User: The target is a nitroreductase family deazaflavin-dependent oxidoreductase from Actinomycetota.

Target sequence: MNEWNRSVIEEFRANAGVVSGVFTGIALLILHNVGAKSGEPRLNPLAYQQLEDGYAIFGSMGGAPKNPAWVHNIAANPKVEVEFGDRTEVLVARVASGSERARIWAKQKVDMPQFAEYEAKTDREIPVIVLESAA

Starting binder sequence: QTVAELAEQQAQRVYEVAEARNLSAKDKQRVLLSLLDIGGDLQQPKLTLELQLELAGFFRFQGEKIEDPKVKAAFQEAHRAVAQLIEENR

Predicted structure:
Amino acid sequence: MNEWNRSVIEEFRANAGVVSGVFTGIALLILHNVGAKSGEPRLNPLAYQQLEDGYAIFGSMGGAPKNPAWVHNIAANPKVEVEFGDRTEVLVARVASGSERARIWAKQKVDMPQFAEYEAKTDREIPVIVLESAA
Amino acid sequence: QTVAELAEQQAQRVYEVAEARNLSAKDKQRVLLSLLDIGGDLQQPKLTLELQLELAGFFRFQGEKIEDPKVKAAFQEAHRAVAQLIEENR
């Protein structure tokens, strides 16, 4: 884990999910995932969108041509622990498609306009990942 | 020093510069998204040359979009430092 991410995670955990400064007012979670090949545990702090029945996270990686590693990891092991600051939940990850993806993606581009820039930069369809309860 | 280690140091410096500024909402969101994306990339055990070049270009791309002059400069300096190390290692 790099020093920058470690600092963010430490502050997140110490302050019930609140990371100050530049992150003030941004909803963050910590995605626990397992390396698909290595089996090693990994932590990714991510901005998320609250859904009616779950949460959405985005494999944008700034419009890079390939998906971030955590997308591959949760495809291999979709049952994940997610920290929300005051609690940890066990959720199941799935890739949103069709009209569901379209609605979530449209809202994300309104809330964070940089996502439209990322979409324009890359030829890949940026994955929209829904985190939801197993039941 | 590896490219991954340098990129991490540069991301931390960008964060520190940004924290000292009174940024617009637009610039804040861009700094946030940039740092989270860089942090995700740096969790890989080994950076391929392709990922190294993508990181260098990422600093430049995001810096070009920043309005605050000091944060913009921090991104541009990060780009130059990472790109230079990649070239030195070739």
């Amino acid at each position: 884990m790099n020093e920058w991410n470690r600092s963010v995670i430490e502050e997140f955990r110490a302050n019930a999910g609140v990371v100050s400064g530049v992150f003030t007012g941004i909803a963050l979670l910590i995605l626990h995932n397992v390396g698909a090949k290595s089996g090693e545990p990994r932590l990714n702090p991510l901005a998320y969108q609250q859904l009616e029945d779950g949460y959405a996270i985005f494999g944008s990686m700034g419009g890079a041509p390939k998906n971030p590693a955590w997308v591959h990891n949760i495809a291999a092991n979709p049952k994940v622990e997610v920290e929300f600051g005051d609690r940890t939940e066990v959720l199941v990850a799935r890739v949103a498609s069709g009209s569901e993806r379209a609605r979530i993606w449209a809202k994300q581009k309104v809330d964070m306009p940089q996502f439209a820039e990322y979409e324009a930069k890359t030829d890949r369809e940026i994955p929209v990942i829904v985190l939801e309860s197993a039941a | 020093q590896t490219v991954a280690e340098l990129a991490e140091q540069q991301a931390q410096r960008v964060y520190e510069v940004a924290e000292a500024r009174n940024l617009s909402a637009k610039d804040k969101q861009r700094v946030l998204l940039s740092l989270l994306d860089i942090g995700g990339d740096l969790q890989q055990p080994k950076l391929t040359l392709e990922l190294q070049l993508e990181l260098a270009g990422f600093f430049r791309f995001q810096g070009e979009k920043i309005e605050d002059p000091k944060v913009k400069a921090a991104f541009q300096e990060a780009h130059r430092a990472v790109a230079q190390l990649i070239e030195e290692n070739r």

Advisor: Every structure and outcome here is a computed prediction, not a laboratory measurement.

User: How does the binder fare with Leu35→Tyr?

Advisor: It ranks far worse than the start. Leu35, in binder helix 2, rests against target Trp4, and with tyrosine no reliable binding pose emerges. The larger, polar ring may not fit there.

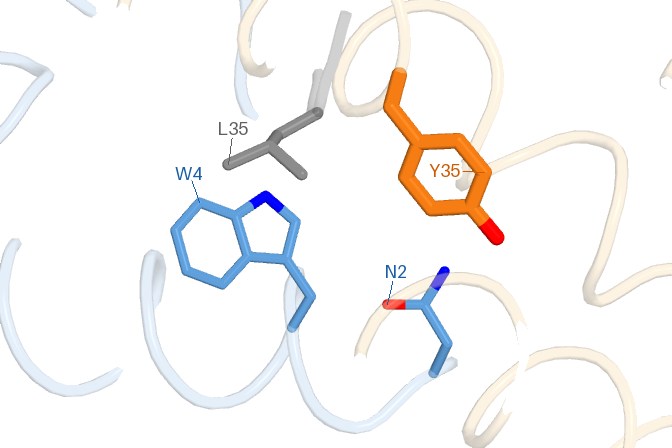
Leu35→Tyr near target Asn2 and Trp4, with the old side chain gray, the new one orange and target residues blue. Each close-up shows one of several predicted models, with close polar atoms joined by dashes; the text counts only contacts that most of the models share.

User: What about Tyr15→Ile in helix 1?

Advisor: This design ranks about level with the start, which remains the running best. Tyrosine touches target Trp4 and Phe23, while isoleucine keeps only Trp4, suggesting that the Phe23 contact from here is dispensable.

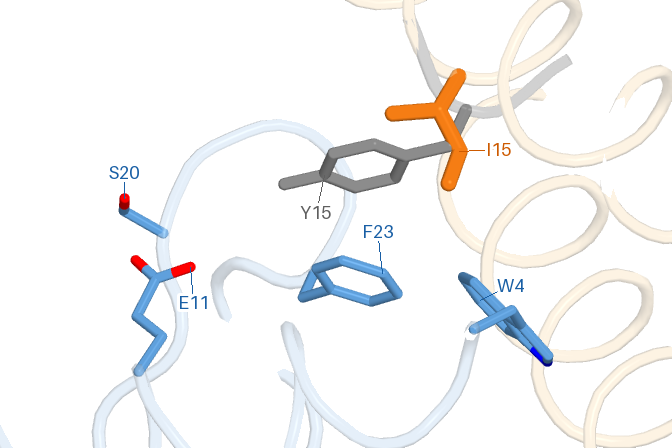
Tyr15→Ile with target Trp4, Glu11, Ser20 and Phe23.

User: And Gln62→Trp in helix 3?

Advisor: The mutation is computed to be strongly unfavorable. Glutamine hydrogen-bonds to target Tyr118, whereas the tryptophan design cannot be placed with confidence. The bulky indole may crowd the interface.

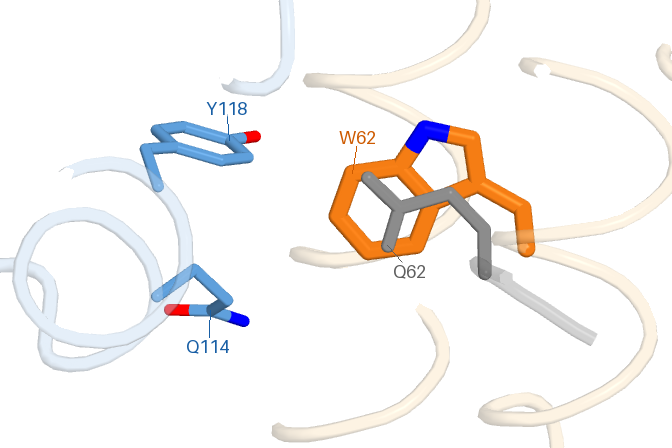
Gln62→Trp beside target Gln114 and Tyr118.

User: How does Gln62→Asn compare?

Advisor: It ranks about the same as the running best and is not kept. The shorter amide only grazes target Tyr118, so the lost hydrogen bond seems to matter little.

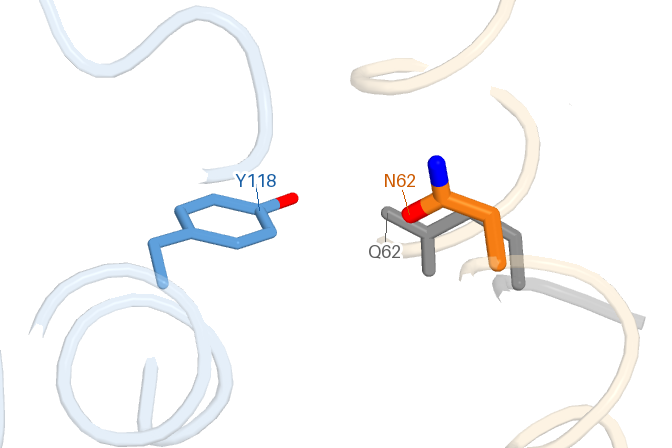
Gln62→Asn beside target Tyr118.

User: What does Asp37→Glu do in helix 2?

Advisor: It is expected to enhance affinity, and this design becomes the running best. Aspartate contacts target Met61 and hydrogen-bonds to the Gly62 backbone. Glutamate lies against both residues and hydrogen-bonds to their backbones and to target Ser60. Its extra methylene probably brings the carboxylate within reach of this loop's donors, outweighing a lost contact between binder Leu33 and target Phe115.

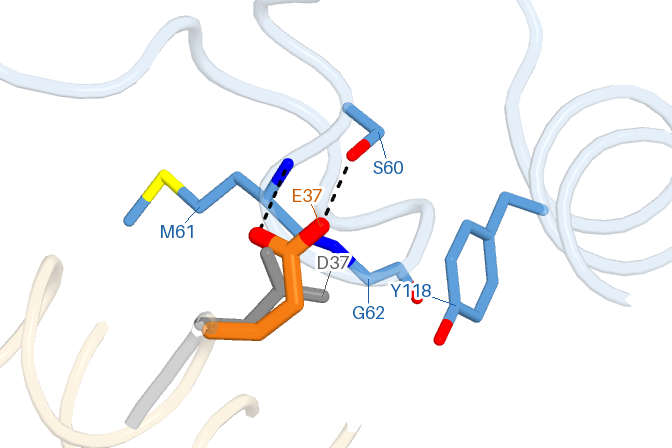
Asp37→Glu with target Ser60, Met61, Gly62 and Tyr118.

User: What happens with Leu36→Lys?

Advisor: The design comes out far behind in the prediction. Leucine sits on helix 2 against target Phe23 and Pro45, and lysine leaves no dependable pose. Burying a charge on this nonpolar patch is likely costly.

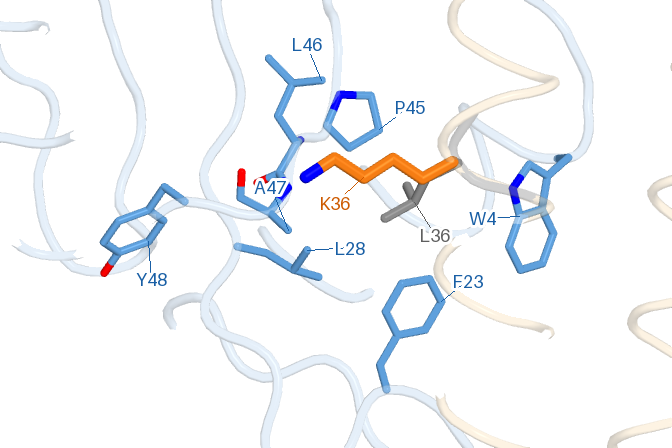
Leu36→Lys laid onto the earlier design's pose, near target Phe23, Leu28 and Pro45.

User: And Glu50→Arg in helix 3?

Advisor: The ranking hardly moves, so Glu50 stays. A salt bridge to target Lys66 gives way to contact with target Pro65. Other contacts shift too, with binder Glu37 gaining target Tyr118 as binder Phe61 and Gln62 lose it, so gains and losses may cancel.

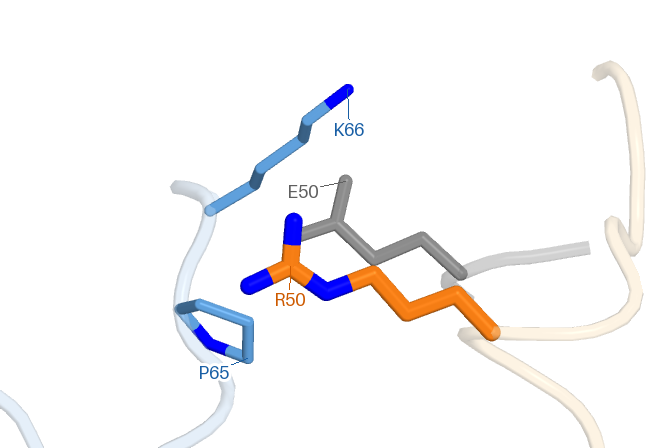
Glu50→Arg beside target Pro65 and Lys66.

User: How does Leu32→Gly in helix 2 fare?

Advisor: It ranks far higher and joins Glu37 in the running best. Leucine presses on target Val22 and Phe23, while glycine only brushes them and Ile26. Nearby, binder Val31 gains contact with target Val22, binder Leu33 meets target Ile26, and binder Ser34 hydrogen-bonds to target Gln114, although helix 3 loses some contacts. Removing the side chain may let helix 2 settle more snugly, despite glycine's usual cost to helix stability.

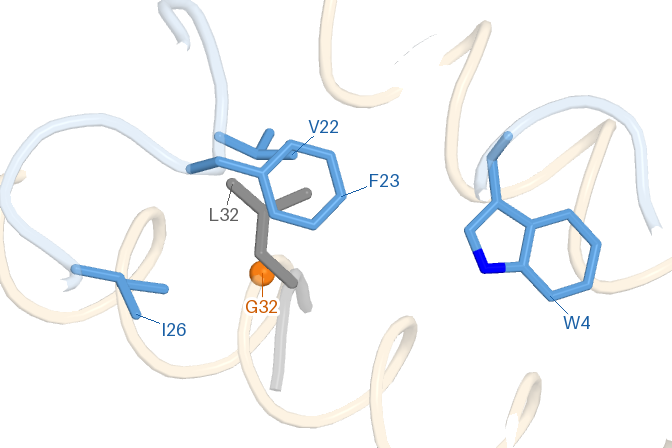
Leu32→Gly with target Trp4, Val22, Phe23 and Ile26.

User: What about Arg30→Gly in the same helix?

Advisor: It ranks lower than the running best. Arginine forms a salt bridge with target Glu117, whereas glycine scarcely reaches target Gln114. Losing the charge pair plausibly explains the drop, and another glycine may also loosen the helix.

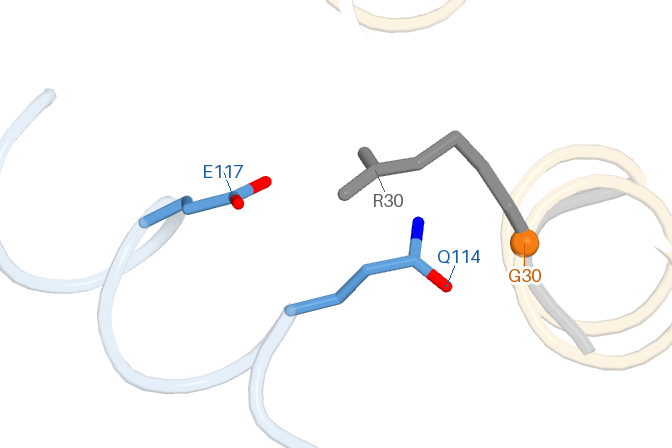
Arg30→Gly near target Gln114 and Glu117.

User: And its neighbor, Val31→Glu?

Advisor: That mutation is expected to reduce affinity sharply. Valine makes a hydrophobic contact with target Val22, and with glutamate the binder's placement becomes uncertain. A carboxylate there would probably shed water without finding a polar partner.

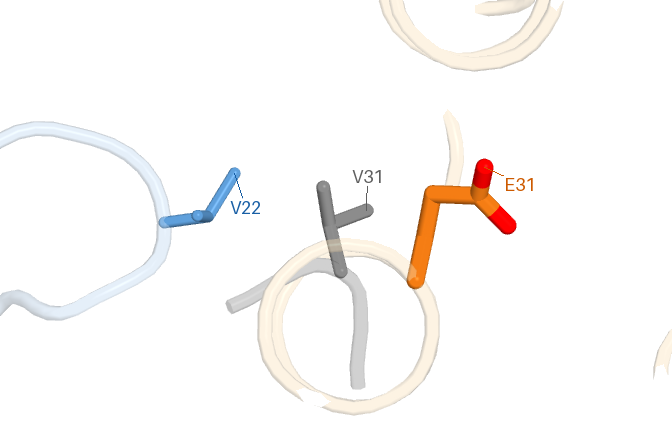
Val31→Glu beside target Val22.

User: What does Glu19→Leu do in helix 1?

Advisor: It is computed to be unfavorable. Both side chains touch target Gly21, but leucine cannot make glutamate's hydrogen bond to the target Val22 backbone. That bond may help secure helix 1 against the loop.

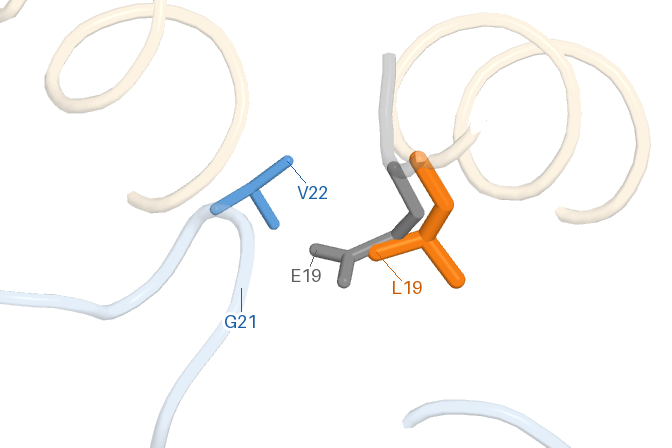
Glu19→Leu with target Gly21 and Val22.

User: How about Gly39→Asp in helix 2?

Advisor: This design comes out ahead in the prediction and is the new running best. Glycine only skims target Asn2, Trp4 and Asn5, while aspartate hydrogen-bonds to Asn2 and Asn5. These polar partners near the target's N-terminus seem to repay losses elsewhere, including the bond from binder Ser34 to target Gln114.

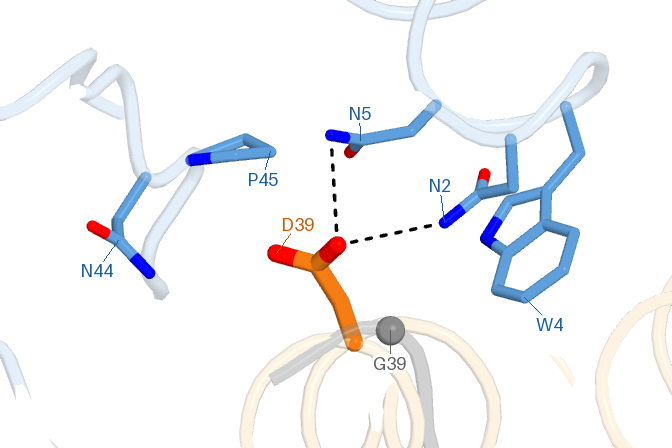
Gly39→Asp near target Asn2, Trp4 and Asn5.

User: What follows from Glu37→Gln?

Advisor: The ranking is essentially unchanged, and Glu37 stays. Glutamine preserves the hydrogen bonds to target Ser60 and the Met61 and Gly62 backbones. Since the shorter aspartate ranks below glutamate, reach appears to matter more than charge.

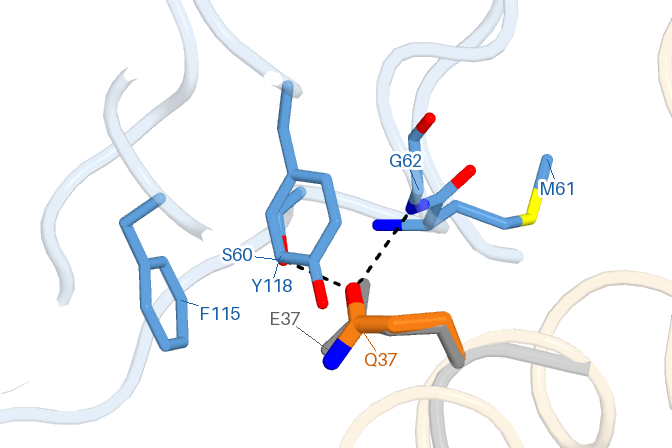
Glu37→Gln with target Ser60, Met61, Gly62 and Tyr118.

User: And Phe61→His in helix 3?

Advisor: It comes out about even in the prediction and is not adopted. Phenylalanine leans on target Glu117, while histidine hydrogen-bonds to it, apparently a fair exchange.

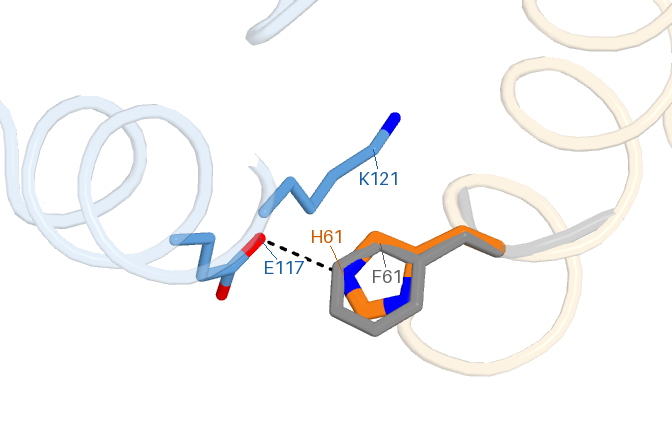
Phe61→His near target Glu117 and Lys121.

User: How does Gln62→Pro fare?

Advisor: It ranks worse. In the running best, glutamine only grazes target Gln114, Glu117 and Tyr118, and proline brushes just Gln114. Binder Glu37 also loses its packing against target Met61 and Gly62. As asparagine is tolerated here, the likelier problem is that proline distorts helix 3.

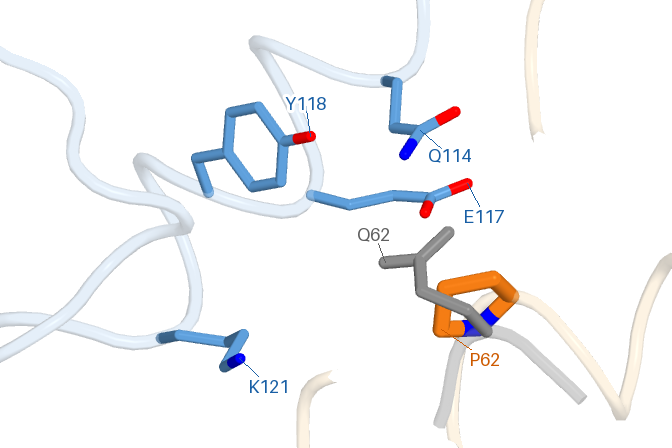
Gln62→Pro with target Gln114, Glu117, Tyr118 and Lys121.

User: What about Leu35→Phe?

Advisor: The design comes out behind in the prediction. Both side chains contact target Trp4 and Phe23, so those contacts do not explain the result. Taken with tyrosine, it suggests that an aromatic ring fits this space less well than leucine.

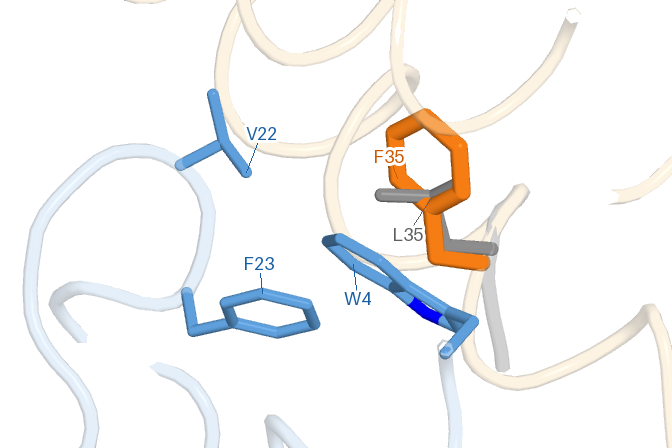
Leu35→Phe beside target Trp4, Val22 and Phe23.

User: And Phe61→Tyr?

Advisor: The mutation is computed to be roughly neutral, so Phe61 remains. Either ring rests against target Glu117, and the added hydroxyl finds no new partner on the target.

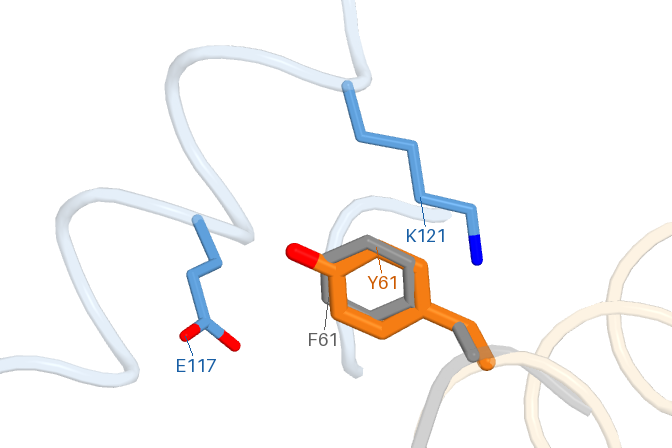
Phe61→Tyr near target Glu117 and Lys121.

User: What does Asp39→Lys do?

Advisor: It is expected to reduce affinity. Lysine lies against target Trp4 and Asn5 but gives up aspartate's hydrogen bonds to Asn2 and Asn5. A long side chain that cannot accept hydrogen bonds seems poorly matched to this site.

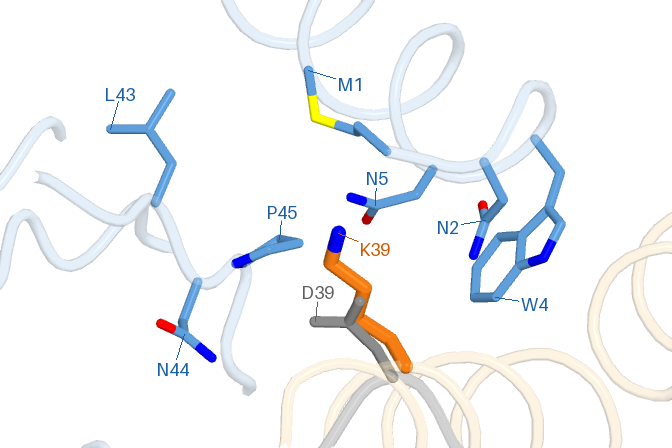
Asp39→Lys with target Asn2, Trp4 and Asn5.

User: And Asp39→Asn?

Advisor: It ranks alongside the running best, which keeps Asp39. Asparagine retains the hydrogen bond to target Asn5, though not to Asn2. A short hydrogen-bond acceptor appears sufficient, with or without charge.

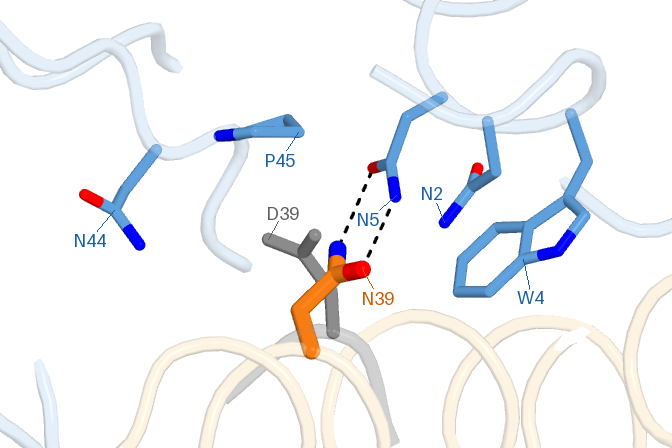
Asp39→Asn near target Asn2, Trp4 and Asn5.

User: Which design ranks best overall?

Advisor: The one carrying Leu32→Gly, Asp37→Glu and Gly39→Asp, which ranks far better than the start and has a confidently predicted interface.

Its sequence: QTVAELAEQQAQRVYEVAEARNLSAKDKQRVGLSLLEIDGDLQQPKLTLELQLELAGFFRFQGEKIEDPKVKAAFQEAHRAVAQLIEENR

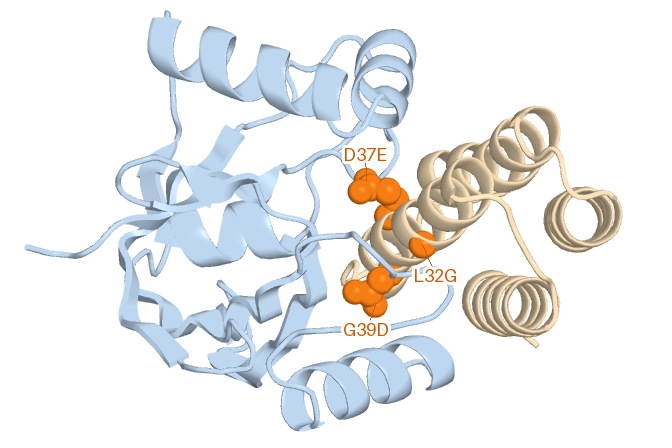
The whole final complex, with the target pale blue, the binder pale orange and the side chains that differ from the start as orange spheres.

User: What does this target want from a binder?

Advisor: The predictions favor an interface carried by binder helix 2. Its hydrophobic residues are Val31 against target Val22, Leu35 against target Trp4 and Phe23, and Leu36 against target Phe23, Leu28 and Pro45. Among them, glycine is much preferred to leucine at binder position 32, probably because it leaves room.

Around that patch, they favor polar side chains of suitable length. Binder position 37 takes glutamate or glutamine for the target's Ser60 to Gly62 loop, and position 39 takes aspartate or asparagine for target Asn5. Binder Arg30 is worth keeping for target Glu117, as is binder Glu19 for the target Val22 backbone. Binder positions 15, 50 and 61 tolerate the substitutions tried.

On the binder, the predictions argue against charges at 31 or 36, aromatic rings at 35, glycine at 30, leucine at 19, lysine at 39, and tryptophan or proline at 62.